Side-chain choices for a minibinder against a Bacillales threonine transporter

The binder covered a mostly helical surface on a threonine transporter from Bacillales, where phenylalanine, leucine and isoleucine side chains lay alongside charged residues and stretches of loop.

The target sequence, which may be one domain of the protein, was: MNTNKNDKEHITFNTPFELGLRALTILSAISPSSLDVQRLLFYDYLIIYSSDIKNGPPSIHPHTPHRSGGLIIRRKILQEGLNIMYSKSLLDIVYDHNGITYKSSELTLPFLKLINSNYLTRLQVNTKWITEQFSAYSNDELKNYIDSNLVKWGGEFDYEYLIRGEEKE

The starting minibinder, 65 residues long, was: DEERKRKILMAIDFAKYILEDSDVNTSFLDKIANTGEIDKLKNYDAFYSVLLDELFKQLREKEAQ

Computed backbone of the complex, before any changes:
């Protein structure tokens, strides 16, 4: 089998555990604030592909052909990941009239510090940069930012329907 | 079920990747992958439960020091 480790792991980064772990990193960085699932999804994308952003840090994933194909936004998979992390008390759920949001728990940071790997360190650096860059953006502004750059970043016009979240093709 | 096993093996590979160079002892992942323990896992959620339980065990052991 080809030993290109990054290509293999790019394919696996869409499992519930993977998205949940990255969500913990995001929630830790913005603690004690909370975020809804839509915001987490947008941040996750930007963090993974941060080098496409002006002055952004190196991307977590390598630049490969069909990088835009990995932009299939899997809100459902992210919610499964959040539920797994919640079941172990690694995050807290906040419910109010604005809907369901998520925040770090007392265990989030100690758990991440246990891992303290090169992967997680790079993720934390990118996460800090992204959350600071976009802290003032609304969810709509962030969506528009991503939408307006997908053509430039992926070179593929056909991928913008994947961002809308309603189309399953 | 080969699809179930394939997904769990992929999850094991990802876990090894994110834990590379960490303080976590990952030998339990090799045991699951190599000793037939994977056949005992009913689904992806069962693997995650084992993974997270082991990570919490190691966290508590580290705190006790």
């Amino acid at each position: 089998m080809n030993t290109n480790k990054n290509d293999k792991e790019h394919i696996t980064f869409n499992t519930p555990f993977e998205l949940g772990l990255r969500a913990l990193t995001i929630l830790s960085a913005i603690s004690p604030s909370s975020l809804d699932v839509q915001r987490l999804l947008f941040y996750d994308y930007l963090i993974i592909y941060s080098s496409d952003i002006k002055n952004g840090p190196p991307s977590i994933h390598p630049h490969t052909p069909h990088r835009s194909g990995g932009l299939i936004i899997r809100r459902k998979i992210l919610q499964e990941g959040l539920n797994i992390m919640y079941s172990k008390s690694l995050l807290d759920i906040v419910y109010d009239h604005n809907g369901i949001t998520y925040k770090s728990s007392e265990l989030t940071l100690p758990f991440l510090k246990l891992i303290n790997s090169n992967y997680l360190t790079r993720l934390q650096v990118n996460t800090k940069w992204i959350t600071e860059q976009f802290s003032a953006y609304s969810n709509d502004e962030l969506k528009n930012y991503i939408d307006s750059n997908l053509v430039k970043w992926g070179g593929e016009f056909d991928y913008e329907y994947l961002i809308r979240g309603e189309e399953k093709e | 079920d080969e699809e179930r096993k394939r997904k769990i093996l992929m999850a094991i590979d990802f876990a090894k990747y994110i834990l590379e160079d960490s303080d976590v002892n990952t030998s339990f992942l090799d045991k699951i992958a190599n000793t037939g323990e994977i056949d005992k896992l009913k689904n992806y959620d069962a693997f995650y439960s084992v993974l997270l339980d082991e990570l919490f065990k190691q966290l508590r052991e580290k705190e006790a020091q």

Nothing here was measured; all structures and binding effects were computational predictions. Each trial applied its edits to the incumbent, meaning the best design so far, and was compared with it.

In trial 1, the binder edit E20Q was likely about neutral for binding relative to the starting design. This loop position only grazed target S117 and N118, whether as glutamate or glutamine, so its charge apparently mattered little. The start remained the incumbent.

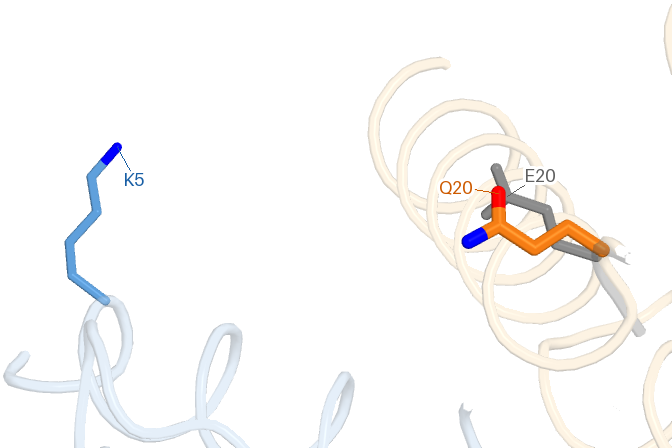
Binder edit E20Q with target K5, showing the old side chain in gray, the new one in orange and the target in blue. Dashes in these pictures mark polar contacts in a single prediction; the discussion ignores those that don't recur across predictions.

Trial 2 combined L19K and Y44K, which were expected to lower affinity sharply. Binder L19, on helix 1, had rested against target I115, and binder Y44, on helix 4, against target T15 and P16. The variant could not be placed reliably on the target. Putting charges where hydrophobic surface had been covered was a plausible cause, but the two effects could not be separated. Both edits were dropped.

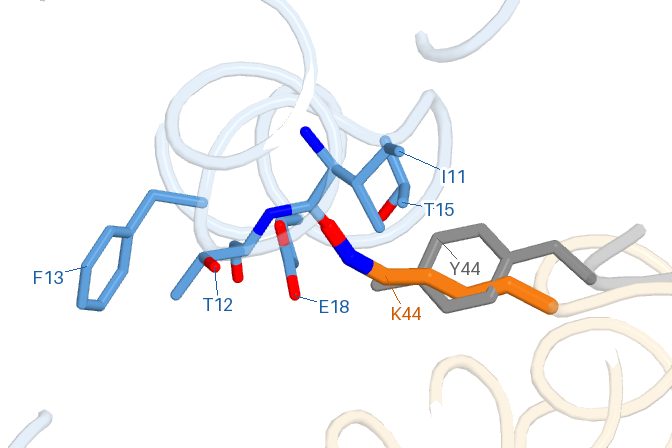
Binder edit Y44K, with the old binder laid onto the new pose, and target I11, T12, F13, T15 and E18.

In trial 3, L55V was predicted to be very unfavorable for binding. Binder L55 had packed against target F111, and with valine there was no dependable model of the complex. Valine is shorter and branches next to the backbone, so it may have reached the ring poorly and suited helix 4 less well. Leucine stayed.

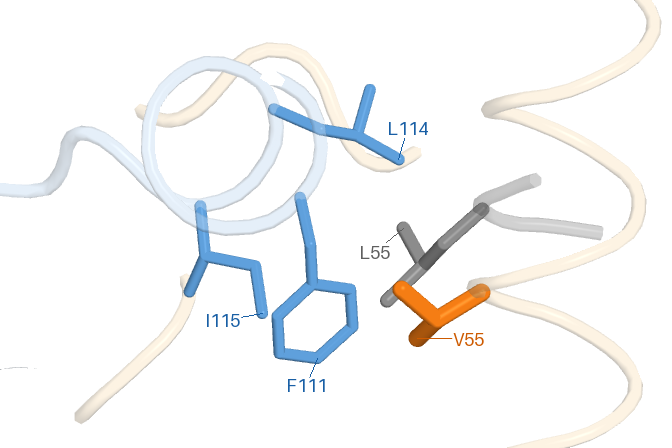
Binder edit L55V with target F111, L114 and I115.

With D45G present in trial 4, the binder's grip was predicted to hold. Binder D45 had only brushed target I84, and glycine made no lasting contact, so there was probably little to lose. The incumbent was unchanged.

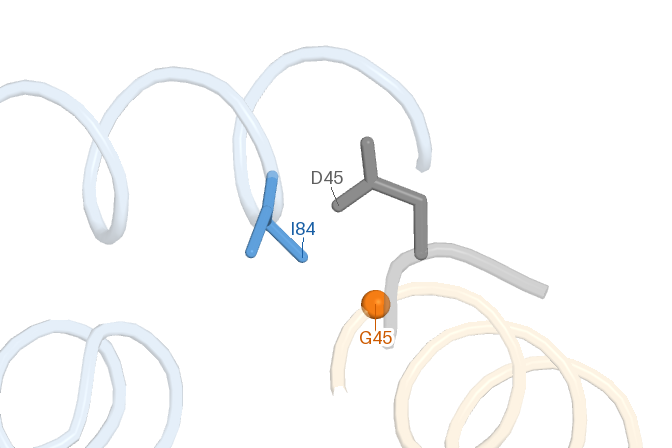
Binder edit D45G with target I84.

With Y48K in place for trial 5, computed binding fell steeply. Binder Y48 had hydrogen-bonded to target T15 and lain against target F17 and I84. The lysine variant had no well-defined binding position, perhaps because a positive charge is costly beside those nonpolar side chains. The edit was discarded.

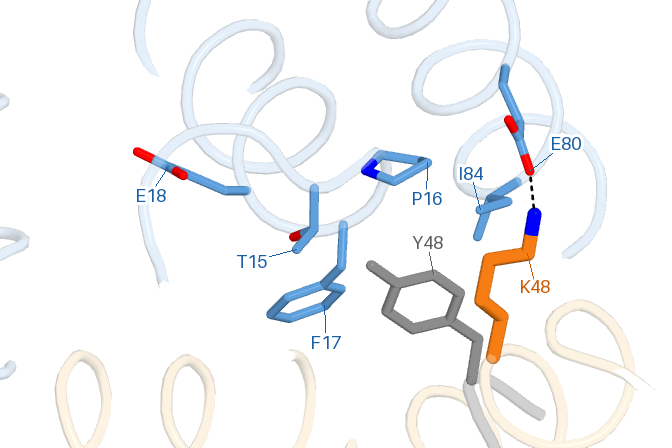
Binder edit Y48K with target T15, P16, F17, E18, E80 and I84.

Trial 6 tested F56L, which was likely a large benefit to binding relative to the incumbent. Binder F56 had touched target K88, L90 and L107, whereas leucine kept only K88. Elsewhere, binder F14 picked up target T12 and binder L52 picked up target M85. The smaller side chain may have let the helices seat better, which would explain how a residue could touch less of the target and still help. F56L was carried forward.

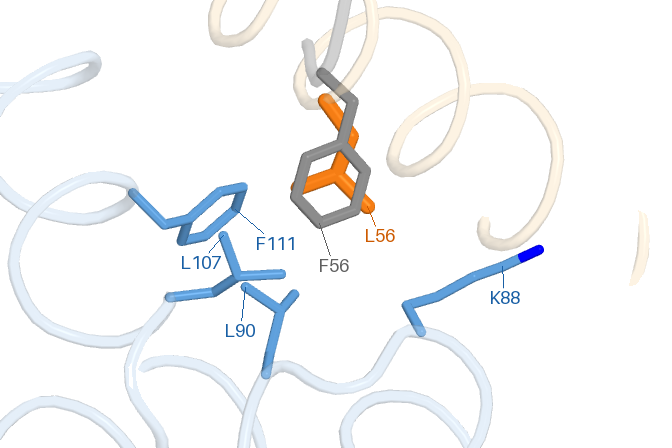
Binder edit F56L with target K88, L90, L107 and F111.

In trial 7, S22A and L55N together were expected to lower affinity greatly. Binder position 22 still met target I115, and position 55 still met target F111. New contacts even appeared, including a backbone hydrogen bond between binder D23 and target L114, so the contacts alone did not explain the loss. Burying a polar amide against F111 was a reasonable suspect, although S22A could have contributed. Neither was kept.

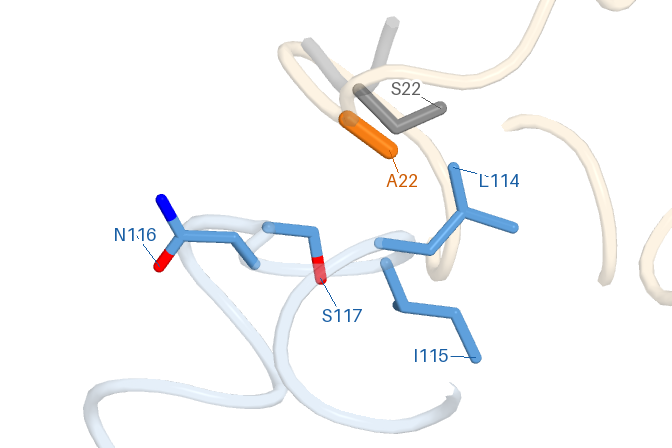
Binder edit S22A with target L114, I115, N116 and S117.

The pair in trial 8, L52P and D53L, was modelled as strongly unfavorable for binding. Binder L52 had nestled among target F17, M85, K88 and F111, while binder D53 formed a salt bridge with K88. No trustworthy arrangement emerged for the variant. Proline tends to break a helix and leucine cannot pair with a charge, so either edit could have done the damage. The incumbent stood.

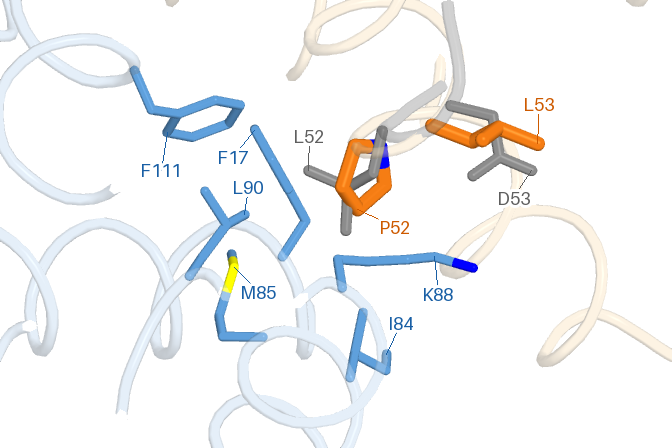
Binder edits L52P and D53L with target F17, I84, M85, K88, L90 and F111.

Given V24R and L56F in trial 9, the binder's hold was predicted to loosen markedly. Binder V24 had leaned on target L114, but arginine found no steady partner, and the restored phenylalanine touched only target K88. The binder shifted, gaining some contacts but losing those from its F14, L19 and D21 to target T12, I115 and N118, respectively. Since L56F undid an earlier gain, the cost of V24R itself was unclear. Both were rejected.

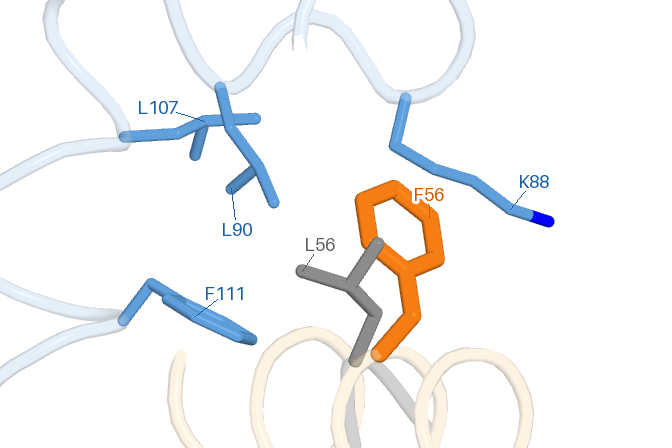
Binder edit L56F with target K88, L90, L107 and F111.

With D21G in place for trial 10, predicted binding rose. Binder D21 had packed against and hydrogen-bonded to target N118, while glycine only skimmed target N116, S117 and N118. However, binder E20 now made a backbone-to-backbone hydrogen bond with N118, and binder S22 bonded to the backbone of target I115. Glycine allows backbone angles that other residues resist, and it may have let the loop fit more closely. D21G joined the incumbent.

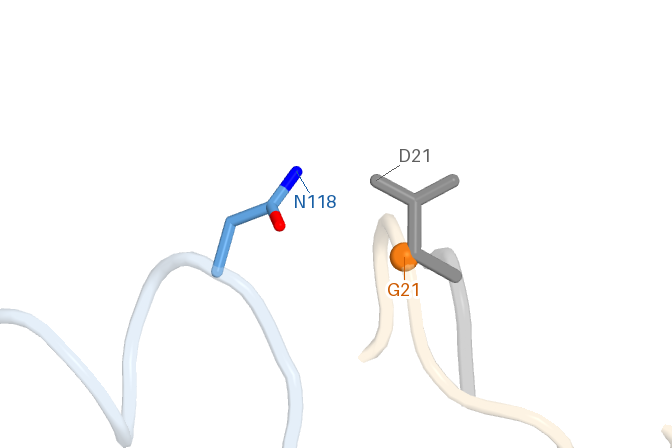
Binder edit D21G with target N118.

Trial 11 paired F14N with Y44E, and together they were likely beneficial for binding. Binder F14 had lain against the charged target residue E18. Asparagine instead hydrogen-bonded to target E18, T15 and the backbone of T12, and packed against both threonines. Binder A15, I18 and Y48 also gained contacts with target F17, E18 and P16, respectively. Binder position 44 hardly reached P16 before or after. That pattern pointed to a better polar match at position 14, but neither edit was tested alone. Both were carried forward.

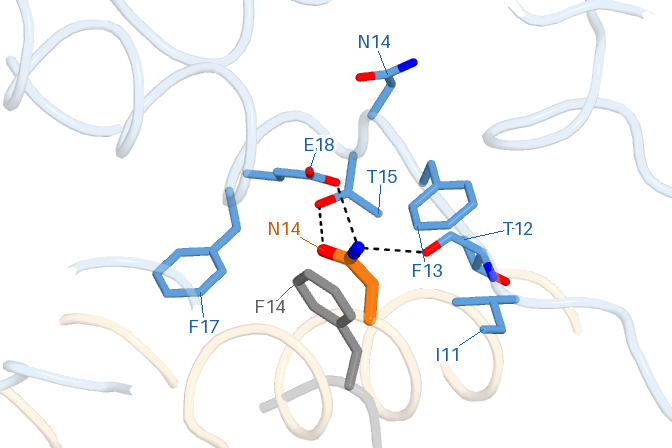
Binder edit F14N with target residues including T12, T15, F17 and E18.

In trial 12, E44P and E63M were expected to leave affinity essentially intact. Binder E44 and E63 had made glancing contact with target P16 and P110, respectively, and neither replacement engaged the target consistently. Binder L52 also lost target F111, at no evident cost. Both edited positions appeared peripheral, and the incumbent was retained.

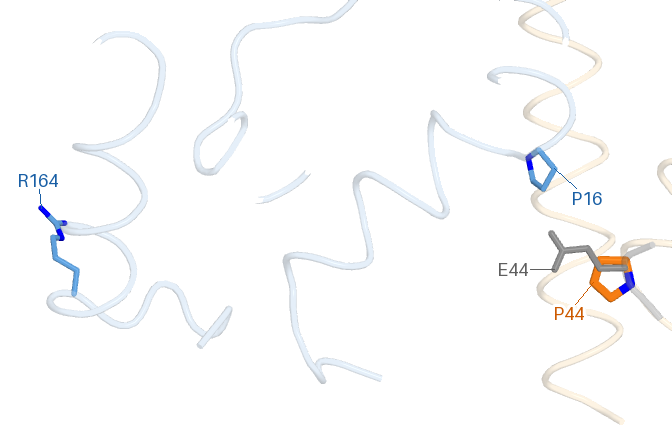
Binder edit E44P with target P16 and R164.

L51I, in trial 13, was computed to be roughly neutral for binding. Either side chain packed against target F17, suggesting that this binder position could accept a differently branched hydrophobic residue of equal size. The incumbent kept its leucine.

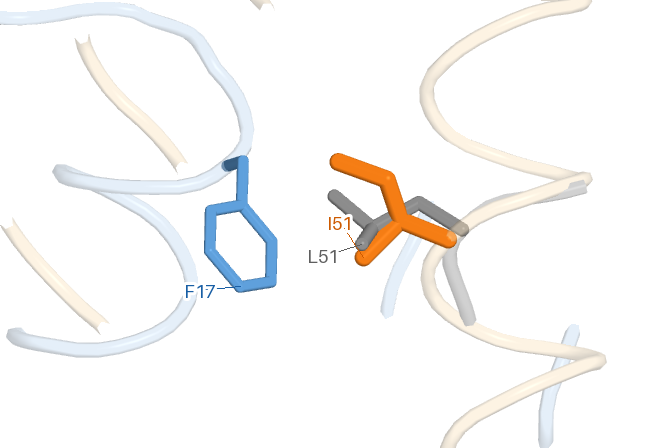
Binder edit L51I with target F17.

With K62R present in trial 14, the binder's hold was expected to stay much the same. Arginine lay against target L114, which lysine had scarcely reached, while binder L52 lost contact with target F111. The changes may have offset each other, or both may have been minor. The edit was not adopted.

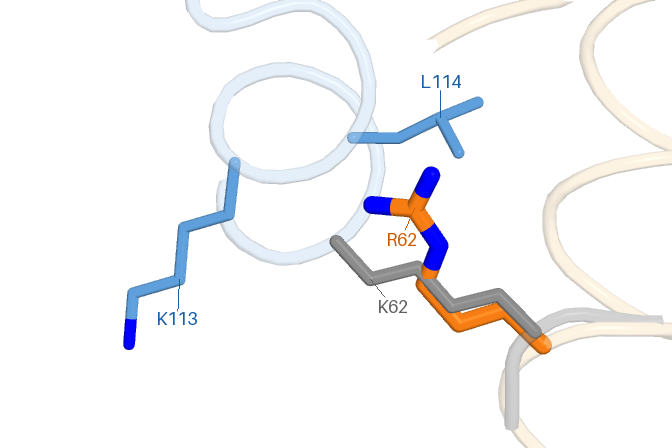
Binder edit K62R with target K113 and L114.

With D23E and D45M in place for trial 15, modelled binding stayed about level. Binder position 23 remained at the fringe of target I115. Methionine at binder position 45 reached target P16, E80 and I84, well beyond the aspartate's light touch, while binder Y48 traded target I84 for T15. The methionine may have partly redistributed packing that already existed. Neither edit was carried forward.

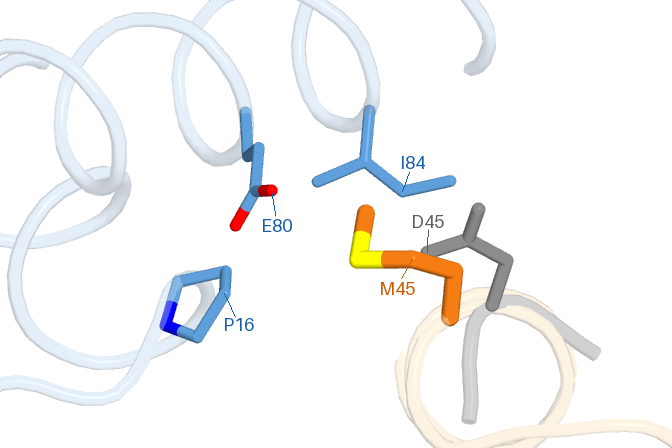
Binder edit D45M with target P16, E80 and I84.

In trial 16, Y48N was likely close to neutral for binding relative to the incumbent. Binder Y48 had covered target P16, F17 and I84, and asparagine kept only I84. The ring therefore seemed dispensable here, and the earlier loss with Y48K may have reflected lysine's charge or length, although that trial used a different incumbent. Tyrosine stayed.

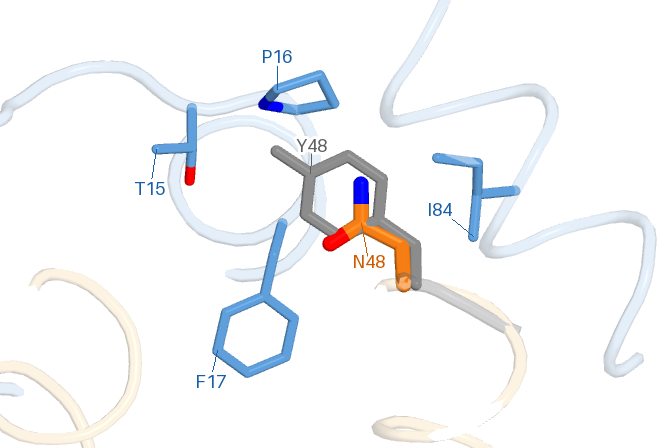
Binder edit Y48N with target T15, P16, F17 and I84.

The best design overall was the variant from trial 11, carrying F14N, D21G, Y44E and F56L. It was predicted to bind far better than the start, with a confidently modelled interface.

Its sequence was: DEERKRKILMAIDNAKYILEGSDVNTSFLDKIANTGEIDKLKNEDAFYSVLLDELLKQLREKEAQ

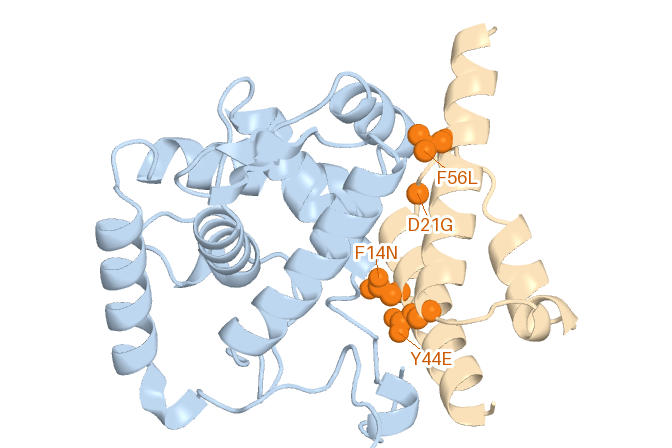
The whole final complex, with the target in pale blue, the binder in pale orange and side chains that differ from the start as orange spheres.

For this target, the predictions favored a hydrophobic face on binder helix 4, with L51, L52, L55 and L56 collectively covering target F17, F111 and their neighbors, and binder D53 pairing with target K88. Fit mattered as well as hydrophobicity: leucine did far better than valine at binder position 55 and than phenylalanine at 56, while 51 accepted isoleucine. Binder I18, L19, V24 and L59 extended the nonpolar contact. Around it, the favored design had a hydrogen-bonding asparagine at binder position 14, which arrived together with E44, and a glycine at 21, whose neighbors bonded to the target backbone.

Binder positions 20, 23, 45, 62 and 63 tolerated the replacements tried, and 48 took tyrosine or asparagine. The predictions argued directly against lysine at 48. On the weaker evidence of paired edits, they also discouraged positive charges at 19, 24 and 44, asparagine at 55, proline at 52 and giving up the salt bridge at 53.